Mutations in an antibody Fv designed against a DUF2750 domain-containing protein

Target, a DUF2750 domain-containing protein from Pseudomonadota: MSAHPKKIENVLRLDAQSRCEYFLRKVADSEVVWSLFDQGWATASAGATTVVPFWPEEAFATLCATDQWQGFRPKAIALEDFLERWLPGMANDQRSCAVFAAPSDRGTLMSPMDLEKSIRREREQYE

Starting Fv: VH: QVQLQQSGPRLVRPSQTLSLTCAISGDSVSSTLVLWSWIRQSPSRGLEWLGRTYYRSRWRNDYAVSVKSRITVNPDTSRNQFTLQLNSVTPEDTALYYCARSDDNPFQAPVQYWGQGTLVTVSS VL: QSALTQPASVSGSPGQSITISCTGTSSDGGDLGGVSWYQQHPDKAPKVLLYDVSRRASGVSSRFSGSKSGNTASLTISGLQAEDQADYHCSSLTDDSLIVFGGGTKLTVL

Computed backbone of the complex, before any changes:
């Protein structure tokens, strides 16, 4: 379901830390994580580290499909798959997560282990 | 260290079922974040991934479209092994069959562990 | 599934550098995510050289390097040696994380 335009504007005005908090709450609730895909998952570089971007909703991923990611399309990742396969695999590959980038900034860079802990902590608040 | 040892018949008649077994040492077939695959090789088709079994909250399978209607890959946790069954074989299924282990990773899955290979001939 | 195209054969002399390409197809095979390279000597199973485009497997010489540009991955072998004569295979992952292989390249060291 597409997000309401005013909601999108309001969330994008948040600073990176606030968007990270939004991400954690939203993915814990919806149980879906978004990234970008075109013949492979979207990545970027931060020095020698490969960074993989993640968004809480399709609309936000779509807005970031620009520049190096021109032509990429949003693709959903089930939260269980994200926690069980993606984050451990990224840790083994020494990749980092870019949590909730916006057109204005790259979002919050987190290790896969830190992101996993943060998501699991958020889920515990509602169990 | 992880080792994979294959067994099974080397000659199969057309229309029968090809059955191969891969015994695992140094790891468990039920290990998480691991994929257990069958790959075959022939001069005409090169390396061809056939299918896999793996444990992710439950046992799962994925199969190549080319063989999906005829293939089954199963774990055997009591013997720490996994098997290939390929039904209704034809001479085009003649190939060198490998079992294999790789990591379960969305970005890369190098096949680091291979069995010794079993040349299976399908002939009358 | 996507197809990966490799040259059927390449050759080089000892001490030279050679490059083997692996190209995805335009419709579905541009899936060059997680490119891996394998070396296979006669009568032996393939052995992984590189994974994730450029990462060397444990114990693999730094003479083997990998790169990717657009829809083409490349394996480069520098300082070619007689023992490098073998078949070389590339692989990649589909969007469903299934493995596809290239057709293979026979390297001859002259």
């Amino acid at each position: 379901m597409s997000a309401h335009p005013k909601k999108i504007e309001n969330v994008l005005r948040l600073d990176a830390q606030s968007r990270c908090e939004y991400f954690l709450r939203k993915v814990a609730d919806s149980e879906v994580v978004w990234s970008l895909f075109d013949q492979g998952w979207a990545t970027a570089s931060a020095g020698a580290t490969t960074v993989v971007p993640f968004w809480p909703e399709e609309a936000f991923a779509t807005l970031c499909a620009t520049d190096q990611w021109q032509g990429f399309r949003p693709k959903a990742i089930a939260l269980e798959d994200f926690l069980e396969r993606w984050l451990p695999g990224m840790a083994n590959d020494q990749r980092s997560c870019a949590v909730f980038a916006a057109p204005s900034d790259r979002g919050t860079l987190m290790s896969p282990m830190d992101l996993e802990k943060s998501i699991r902590r958020e889920r515990e608040q509602y169990e | 260290q992880v080792q994979l040892q294959q067994s099974g018949p080397r000659l199969v008649r057309p229309s029968q079922t090809l059955s191969l077994t891969c015994a695992i040492s140094g790891d468990s077939v039920s290990s998480t974040l691991v994929l257990w695959s069958w790959i075959r090789q022939s001069p005409s088709r090169g390396l061809e991934w056939l299918g896999r079994t793996y444990y992710r909250s439950r046992w799962r399978n994925d199969y190549a479209v080319s063989v999906k209607s005829r293939i089954t890959v199963n774990p055997d946790t009591s013997r720490n092994q996994f098997t290939l069954q390929l039904n209704s074989v034809t001479p085009e299924d003649t190939a060198l069959y490998y079992c294999a282990r790789s990591d379960d990773n969305p970005f890369q899955a190098p096949v680091q562990y291979w069995g010794q290979g079993t040349l299976v001939t399908v002939s009358s | 599934q996507s197809a990966l195209t490799q040259p059927a054969s390449v050759s080089g002399s000892p001490g030279q550098s050679i490059t083997i390409s692996c190209t995805g197809t335009s419709s579905d095979g541009g899936d060059l995510g997680g490119v891996s390279w394998y070396q296979q000597h006669p009568d032996k199973a393939p052995k992984v050289l590189l994974y994730d485009v450029s990462r060397r497997a444990s114990g693999v010489s730094s003479r083997f390097s990998g790169s990717k540009s657009g829809n083409t991955a490349s394996l480069t072998i520098s300082g070619l040696q007689a023992e490098d004569q073998a078949d070389y295979h590339c692989s990649s992952l589909t969007d469903d994380s299934l493995i596809v292989f290239g057709g293979g390249t026979k390297l001859t060291v002259l």

The site is largely helical and mixes hydrophobic residues (W41, V52, W86, P88, M90) with charged ones (D81, E84, R85, D93, R95). Binder residues are marked VH or VL, and unmarked residues belong to the target. Numbering is sequential along each chain and follows no antibody scheme.

All structures and effects on binding here are computed estimates, and none is measured. Each mutant is built on and compared with the baseline, the best design so far.

Mutant 1. Problem: How should VL D52E rank against the baseline? Solution: Below it in predicted binding. VL D52, in CDR-L2, forms a salt bridge with R95. Glutamate keeps the charge but is one methylene longer, and the mutant cannot be placed reliably. Reach may therefore matter as well as charge.

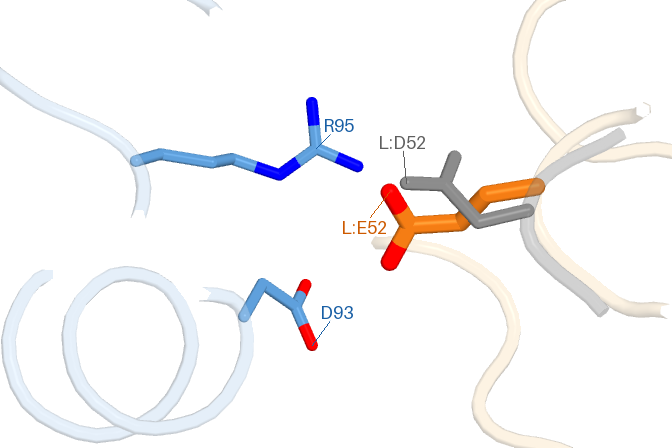
VL D52E is overlaid on the earlier pose, with the old side chain gray, the new one orange and target D93 and R95 blue. Throughout, dashed lines are the polar contacts of just the one model drawn; the text follows the consensus of the predictions, so the two can differ.

Mutant 2. Problem: Does VH F107Y + VL S97N leave binding intact? Solution: No, it is predicted to impair binding severely. VH F107, in CDR-H3, nestles among W41, V52, W86, M90 and R95, while VL S97, in CDR-L3, hydrogen-bonds to R85. The new contacts are uncertain. A hydroxyl may suit that mostly nonpolar pocket poorly, but the effects of the two mutations cannot be separated.

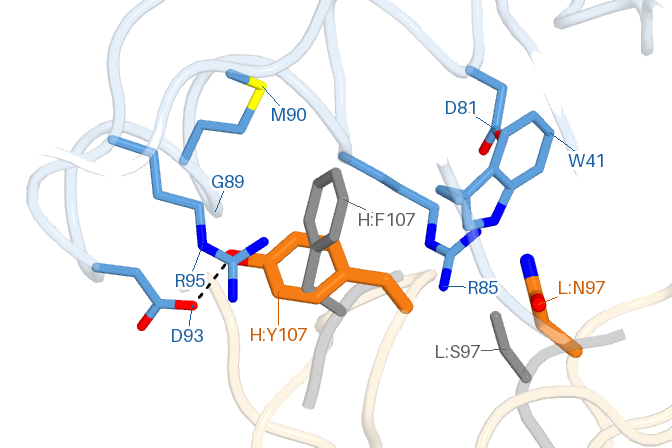
VH F107Y + VL S97N is shown with target W41, D81, R85, M90, D93 and R95.

Mutant 3. Problem: Is VL D52N expected to increase affinity? Solution: No, a decrease is expected. Asparagine is about the size of aspartate but lacks the charge for a salt bridge with R95, and no dependable pose emerges. Together with the glutamate result, this suggests a preference for a short acidic side chain.

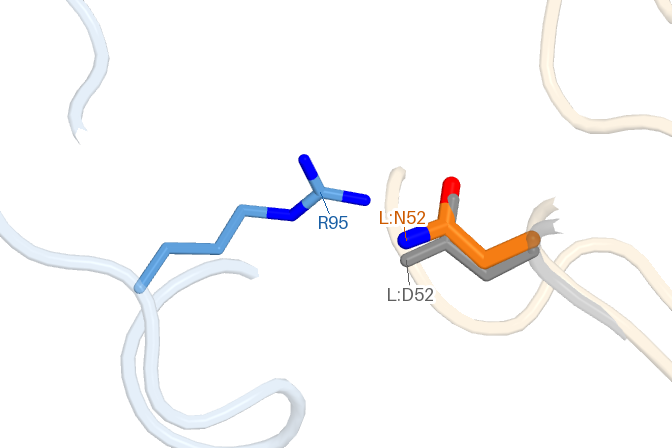
VL D52N is overlaid on the earlier pose beside target R95.

Mutant 4. Problem: Does VH F107E weaken binding? Solution: Yes, greatly, according to the prediction. A carboxylate replaces the ring that lies against W41, V52, W86 and M90. Its position is unresolved, but lost packing and the cost of burying a charge probably outweigh any attraction to R95.

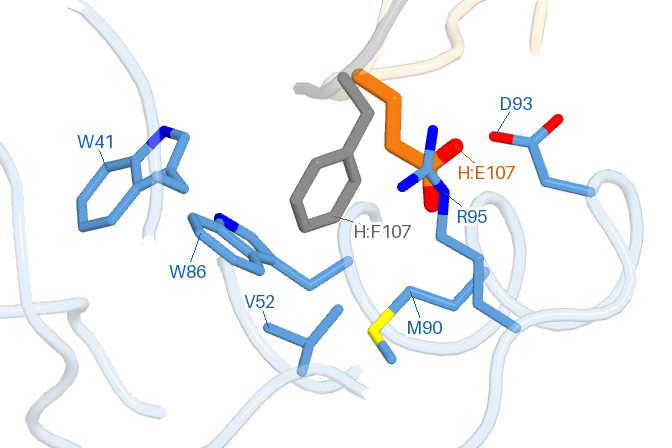
VH F107E is set on the earlier pose among target W41, V52, W86, M90 and R95.

Mutant 5. Problem: Does VL G30D enhance binding? Solution: No, it reduces predicted binding. VL G30, in CDR-L1, only grazes Q39, and the mutant has no trustworthy placement. So slight a contact does not explain the loss, though the loop may need the backbone freedom of glycine.

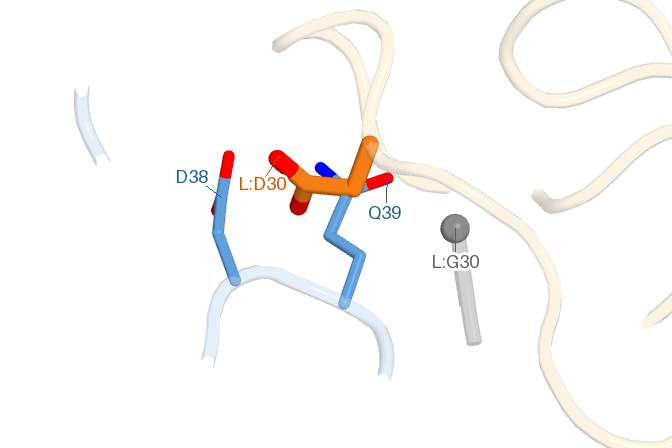
VL G30D is set on the earlier pose near target D38 and Q39.

Mutant 6. Problem: How does VL G34Y rate as a modification? Solution: Most likely beneficial, by the prediction, and it becomes the baseline. VL G34, in CDR-L1, has no lasting contact with the target. Tyrosine rests against G40 and W41 and hydrogen-bonds to the W41 backbone, while VL D31 gains contact with Q39. The ring appears to fill unused space beside this target loop.

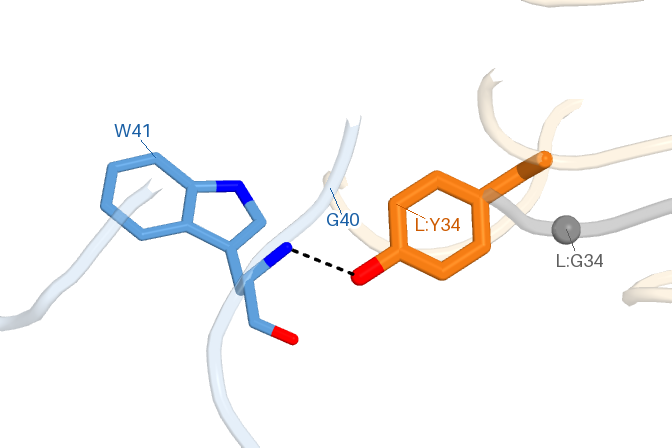
VL G34Y is shown with target G40 and W41.

Mutant 7. Problem: Where should VH P106I rank against the baseline? Solution: Far below it in computed binding. VH P106, in CDR-H3, sits against R85 and W86, whereas isoleucine yields no clear pose. Both are nonpolar, so the compact shape of proline, or its restraint of the backbone next to VH F107, is probably what counts.

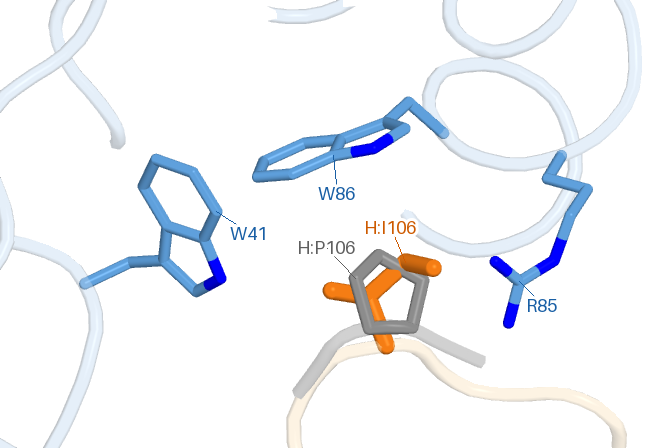
VH P106I appears with target W41, R85 and W86.

Mutant 8. Problem: Does VH Y54F leave binding intact? Solution: Yes, predicted binding is essentially untouched. Neither ring makes steady contact with the target from this CDR-H2 position, which may be why the hydroxyl is dispensable. The baseline keeps its tyrosine.

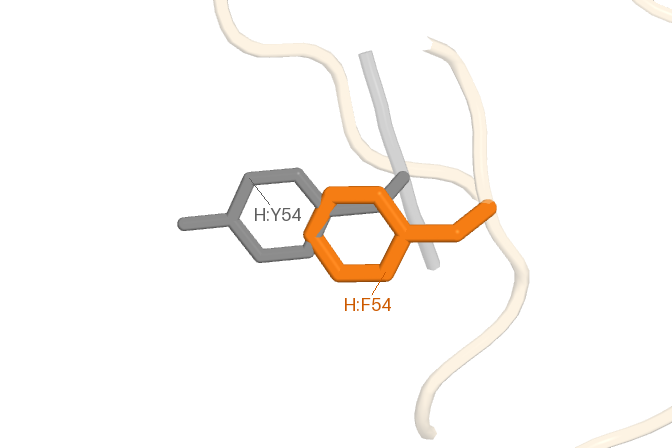
VH Y54F is shown with no target residue near enough to draw.

Mutant 9. Problem: Is VH F107D expected to raise affinity? Solution: No, a large drop is expected. The aromatic contacts with W41, W86 and their neighbors give way to an unsettled pose. Like glutamate, aspartate presumably brings an unwelcome charge to the pocket, and it has even less bulk to fill it.

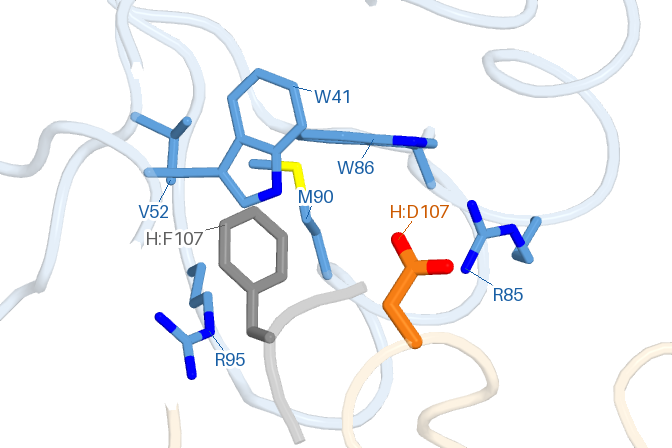
VH F107D is overlaid on the earlier pose among target W41, V52, W86, M90 and R95.

Mutant 10. Problem: Does VH Y54F + VH R56Y weaken binding? Solution: No, it strengthens predicted binding, and both mutations join the baseline. VH R56, in CDR-H2, forms a salt bridge with D81 but presses against the similarly charged R85. In the mutant, VH Y56 lies against E84 and R85, and VH F54 also meets R85. VH R60 takes over the bridge to D81, although it and VH R52 now sit near R85, and VH D104 and VH P106 lose their packing there. Flanking R85 with rings plausibly helps. VH Y54F is neutral alone, but that does not show whether VH R56Y needs it.

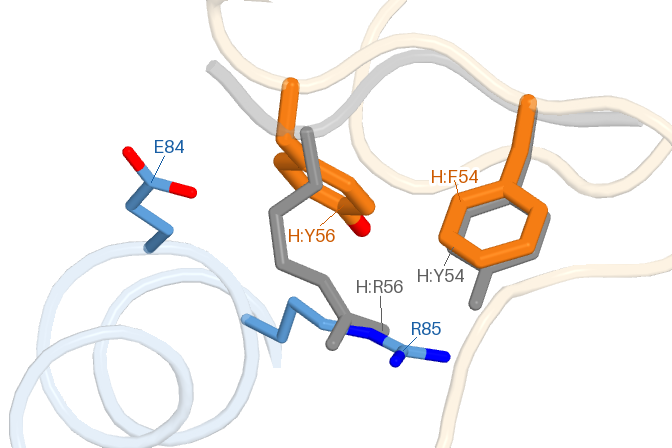
VH Y54F + VH R56Y is shown by target E84 and R85, with the old binder laid onto the new pose.

Mutant 11. Problem: Does VH F54Y + VH P106I enhance binding? Solution: No, modelled binding falls sharply. In the baseline, VH F54 touches R85 and VH P106 touches W86, and neither replacement can be located with confidence. VH P106I is very damaging alone in mutant 7 and could account for the loss, leaving the effect of the restored hydroxyl unknown.

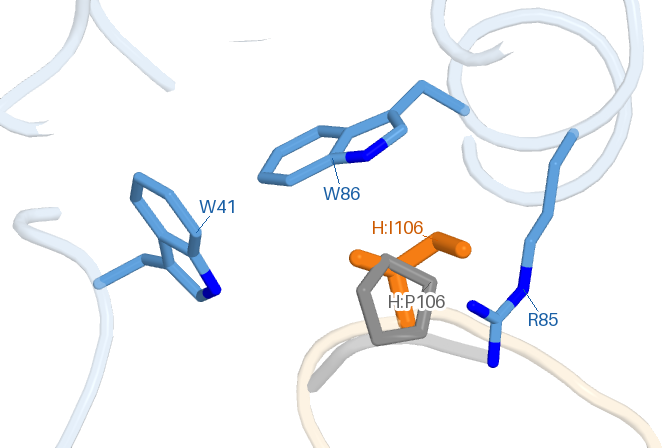
VH P106I is shown beside target W41, R85 and W86.

Mutant 12. Problem: How does VL Y34T rate as a modification? Solution: Most likely very harmful to predicted binding. VL Y34 covers G40 and W41 and hydrogen-bonds to the W41 backbone, while the threonine mutant has no reliable pose. Threonine keeps a hydroxyl but, like the original glycine, probably cannot span the gap.

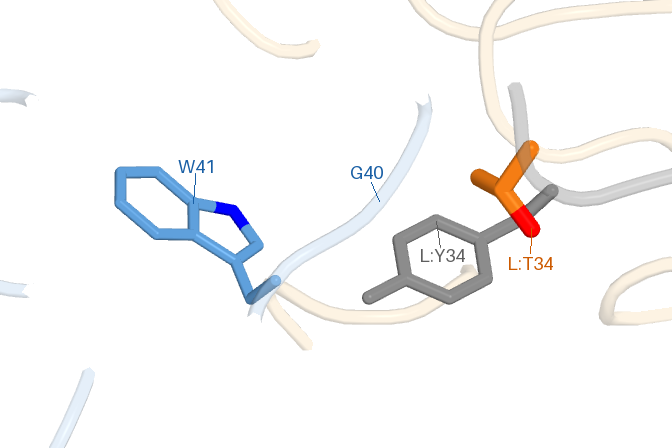
VL Y34T appears with target G40 and W41.

Mutant 13. Problem: How should VH N105D + VL G29V rank against the baseline? Solution: Far below it, as computed. VH N105, in CDR-H3, hydrogen-bonds to D93, and VL G29, in CDR-L1, has no persistent target contact. The new arrangement is uncertain. Aspartate could repel D93 and valine could strain its loop, so neither takes the blame alone.

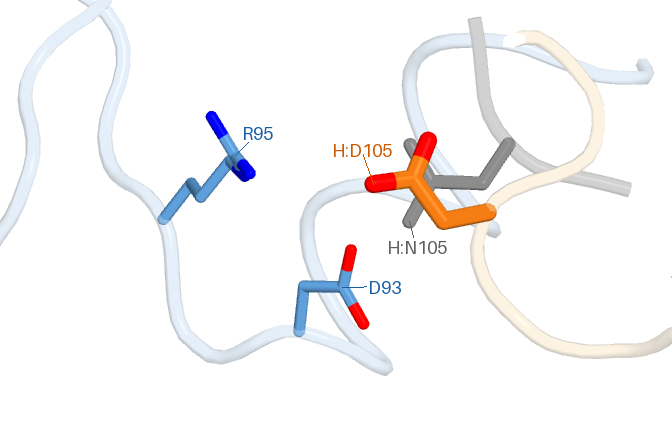
VH N105D is overlaid on the earlier pose near target D93 and R95.

Mutant 14. Problem: Does VH F107W leave binding intact? Solution: No, predicted binding is badly impaired. Tryptophan keeps the contacts with W86, M90 and R95 but trades W41 and V52 for G89 and D93. It hydrogen-bonds to D93, while VH N105 loses that bond and VL R55 gains a salt bridge there. The larger ring seems to fit the pocket poorly, and the new polar contacts apparently do not compensate.

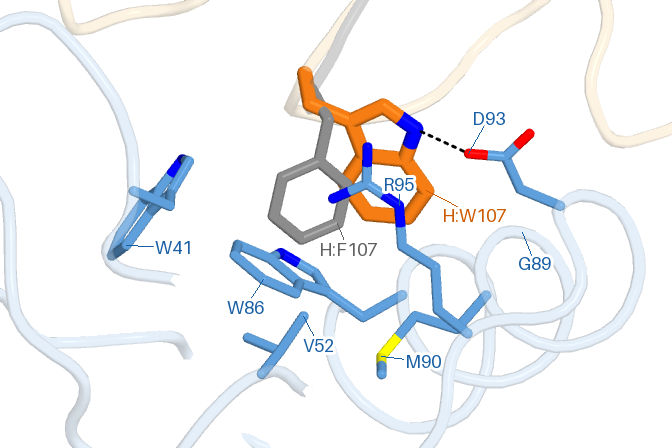
VH F107W is shown with target W41, V52, W86, G89, M90, D93 and R95.

Mutant 15. Problem: Is VH L33H expected to increase affinity? Solution: No, a large decrease is expected. Leucine and histidine both lean on P88 from CDR-H1, so the contacts do not explain the result. The more polar imidazole may be a poorer partner for the nonpolar proline ring.

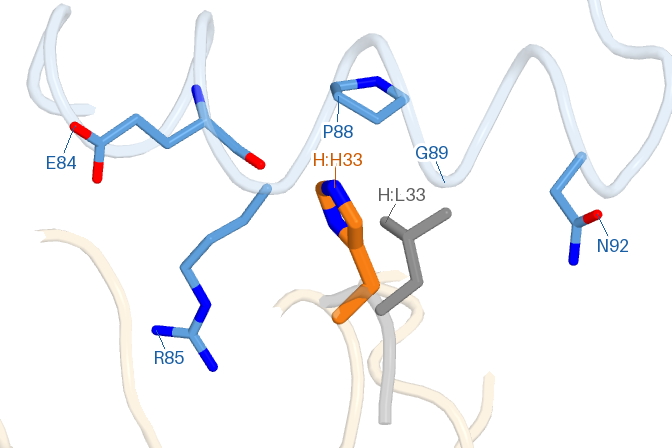
VH L33H appears with target E84, R85, P88, G89 and N92.

The best design is mutant 10, which carries VL G34Y + VH Y54F + VH R56Y. It ranks far above the start in predicted binding, and its interface is modelled with moderate confidence.

Final Fv: VH: QVQLQQSGPRLVRPSQTLSLTCAISGDSVSSTLVLWSWIRQSPSRGLEWLGRTFYYSRWRNDYAVSVKSRITVNPDTSRNQFTLQLNSVTPEDTALYYCARSDDNPFQAPVQYWGQGTLVTVSS VL: QSALTQPASVSGSPGQSITISCTGTSSDGGDLGYVSWYQQHPDKAPKVLLYDVSRRASGVSSRFSGSKSGNTASLTISGLQAEDQADYHCSSLTDDSLIVFGGGTKLTVL

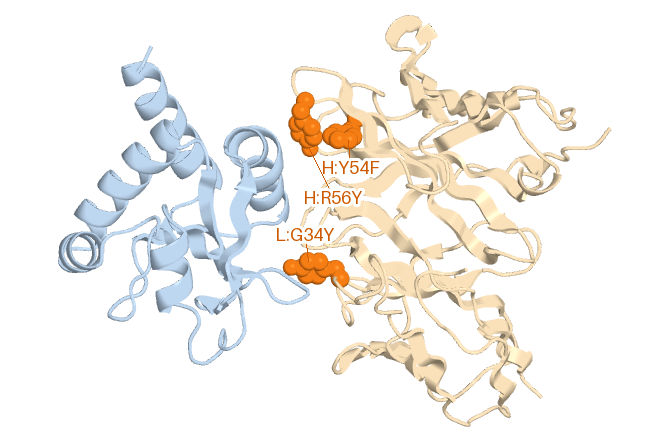
The final complex has the target in pale blue, the binder in pale orange and the side chains that differ from the start as orange spheres.

For this target, the predictions favor a closely fitted nonpolar core: phenylalanine at VH 107 among W41, V52, W86 and M90, proline at VH 106 against W86, and leucine at VH 33 on P88. Around it they favor aromatic rings, with tyrosine at VL 34 reaching G40 and W41, and VH F54 and VH Y56 together against R85.

Polar support in the final model comes from VH D104 with R85, VH N105 with D93, VH S57 with E84 and VH R60 with D81. Aspartate at VL 52 is preferred to glutamate or asparagine in the starting design, although its bridge to R95 is not among the final contacts.

The predictions argue against an acidic or larger side chain at VH 107, isoleucine at VH 106, histidine at VH 33, a small residue at VL 34 and aspartate at VL 30.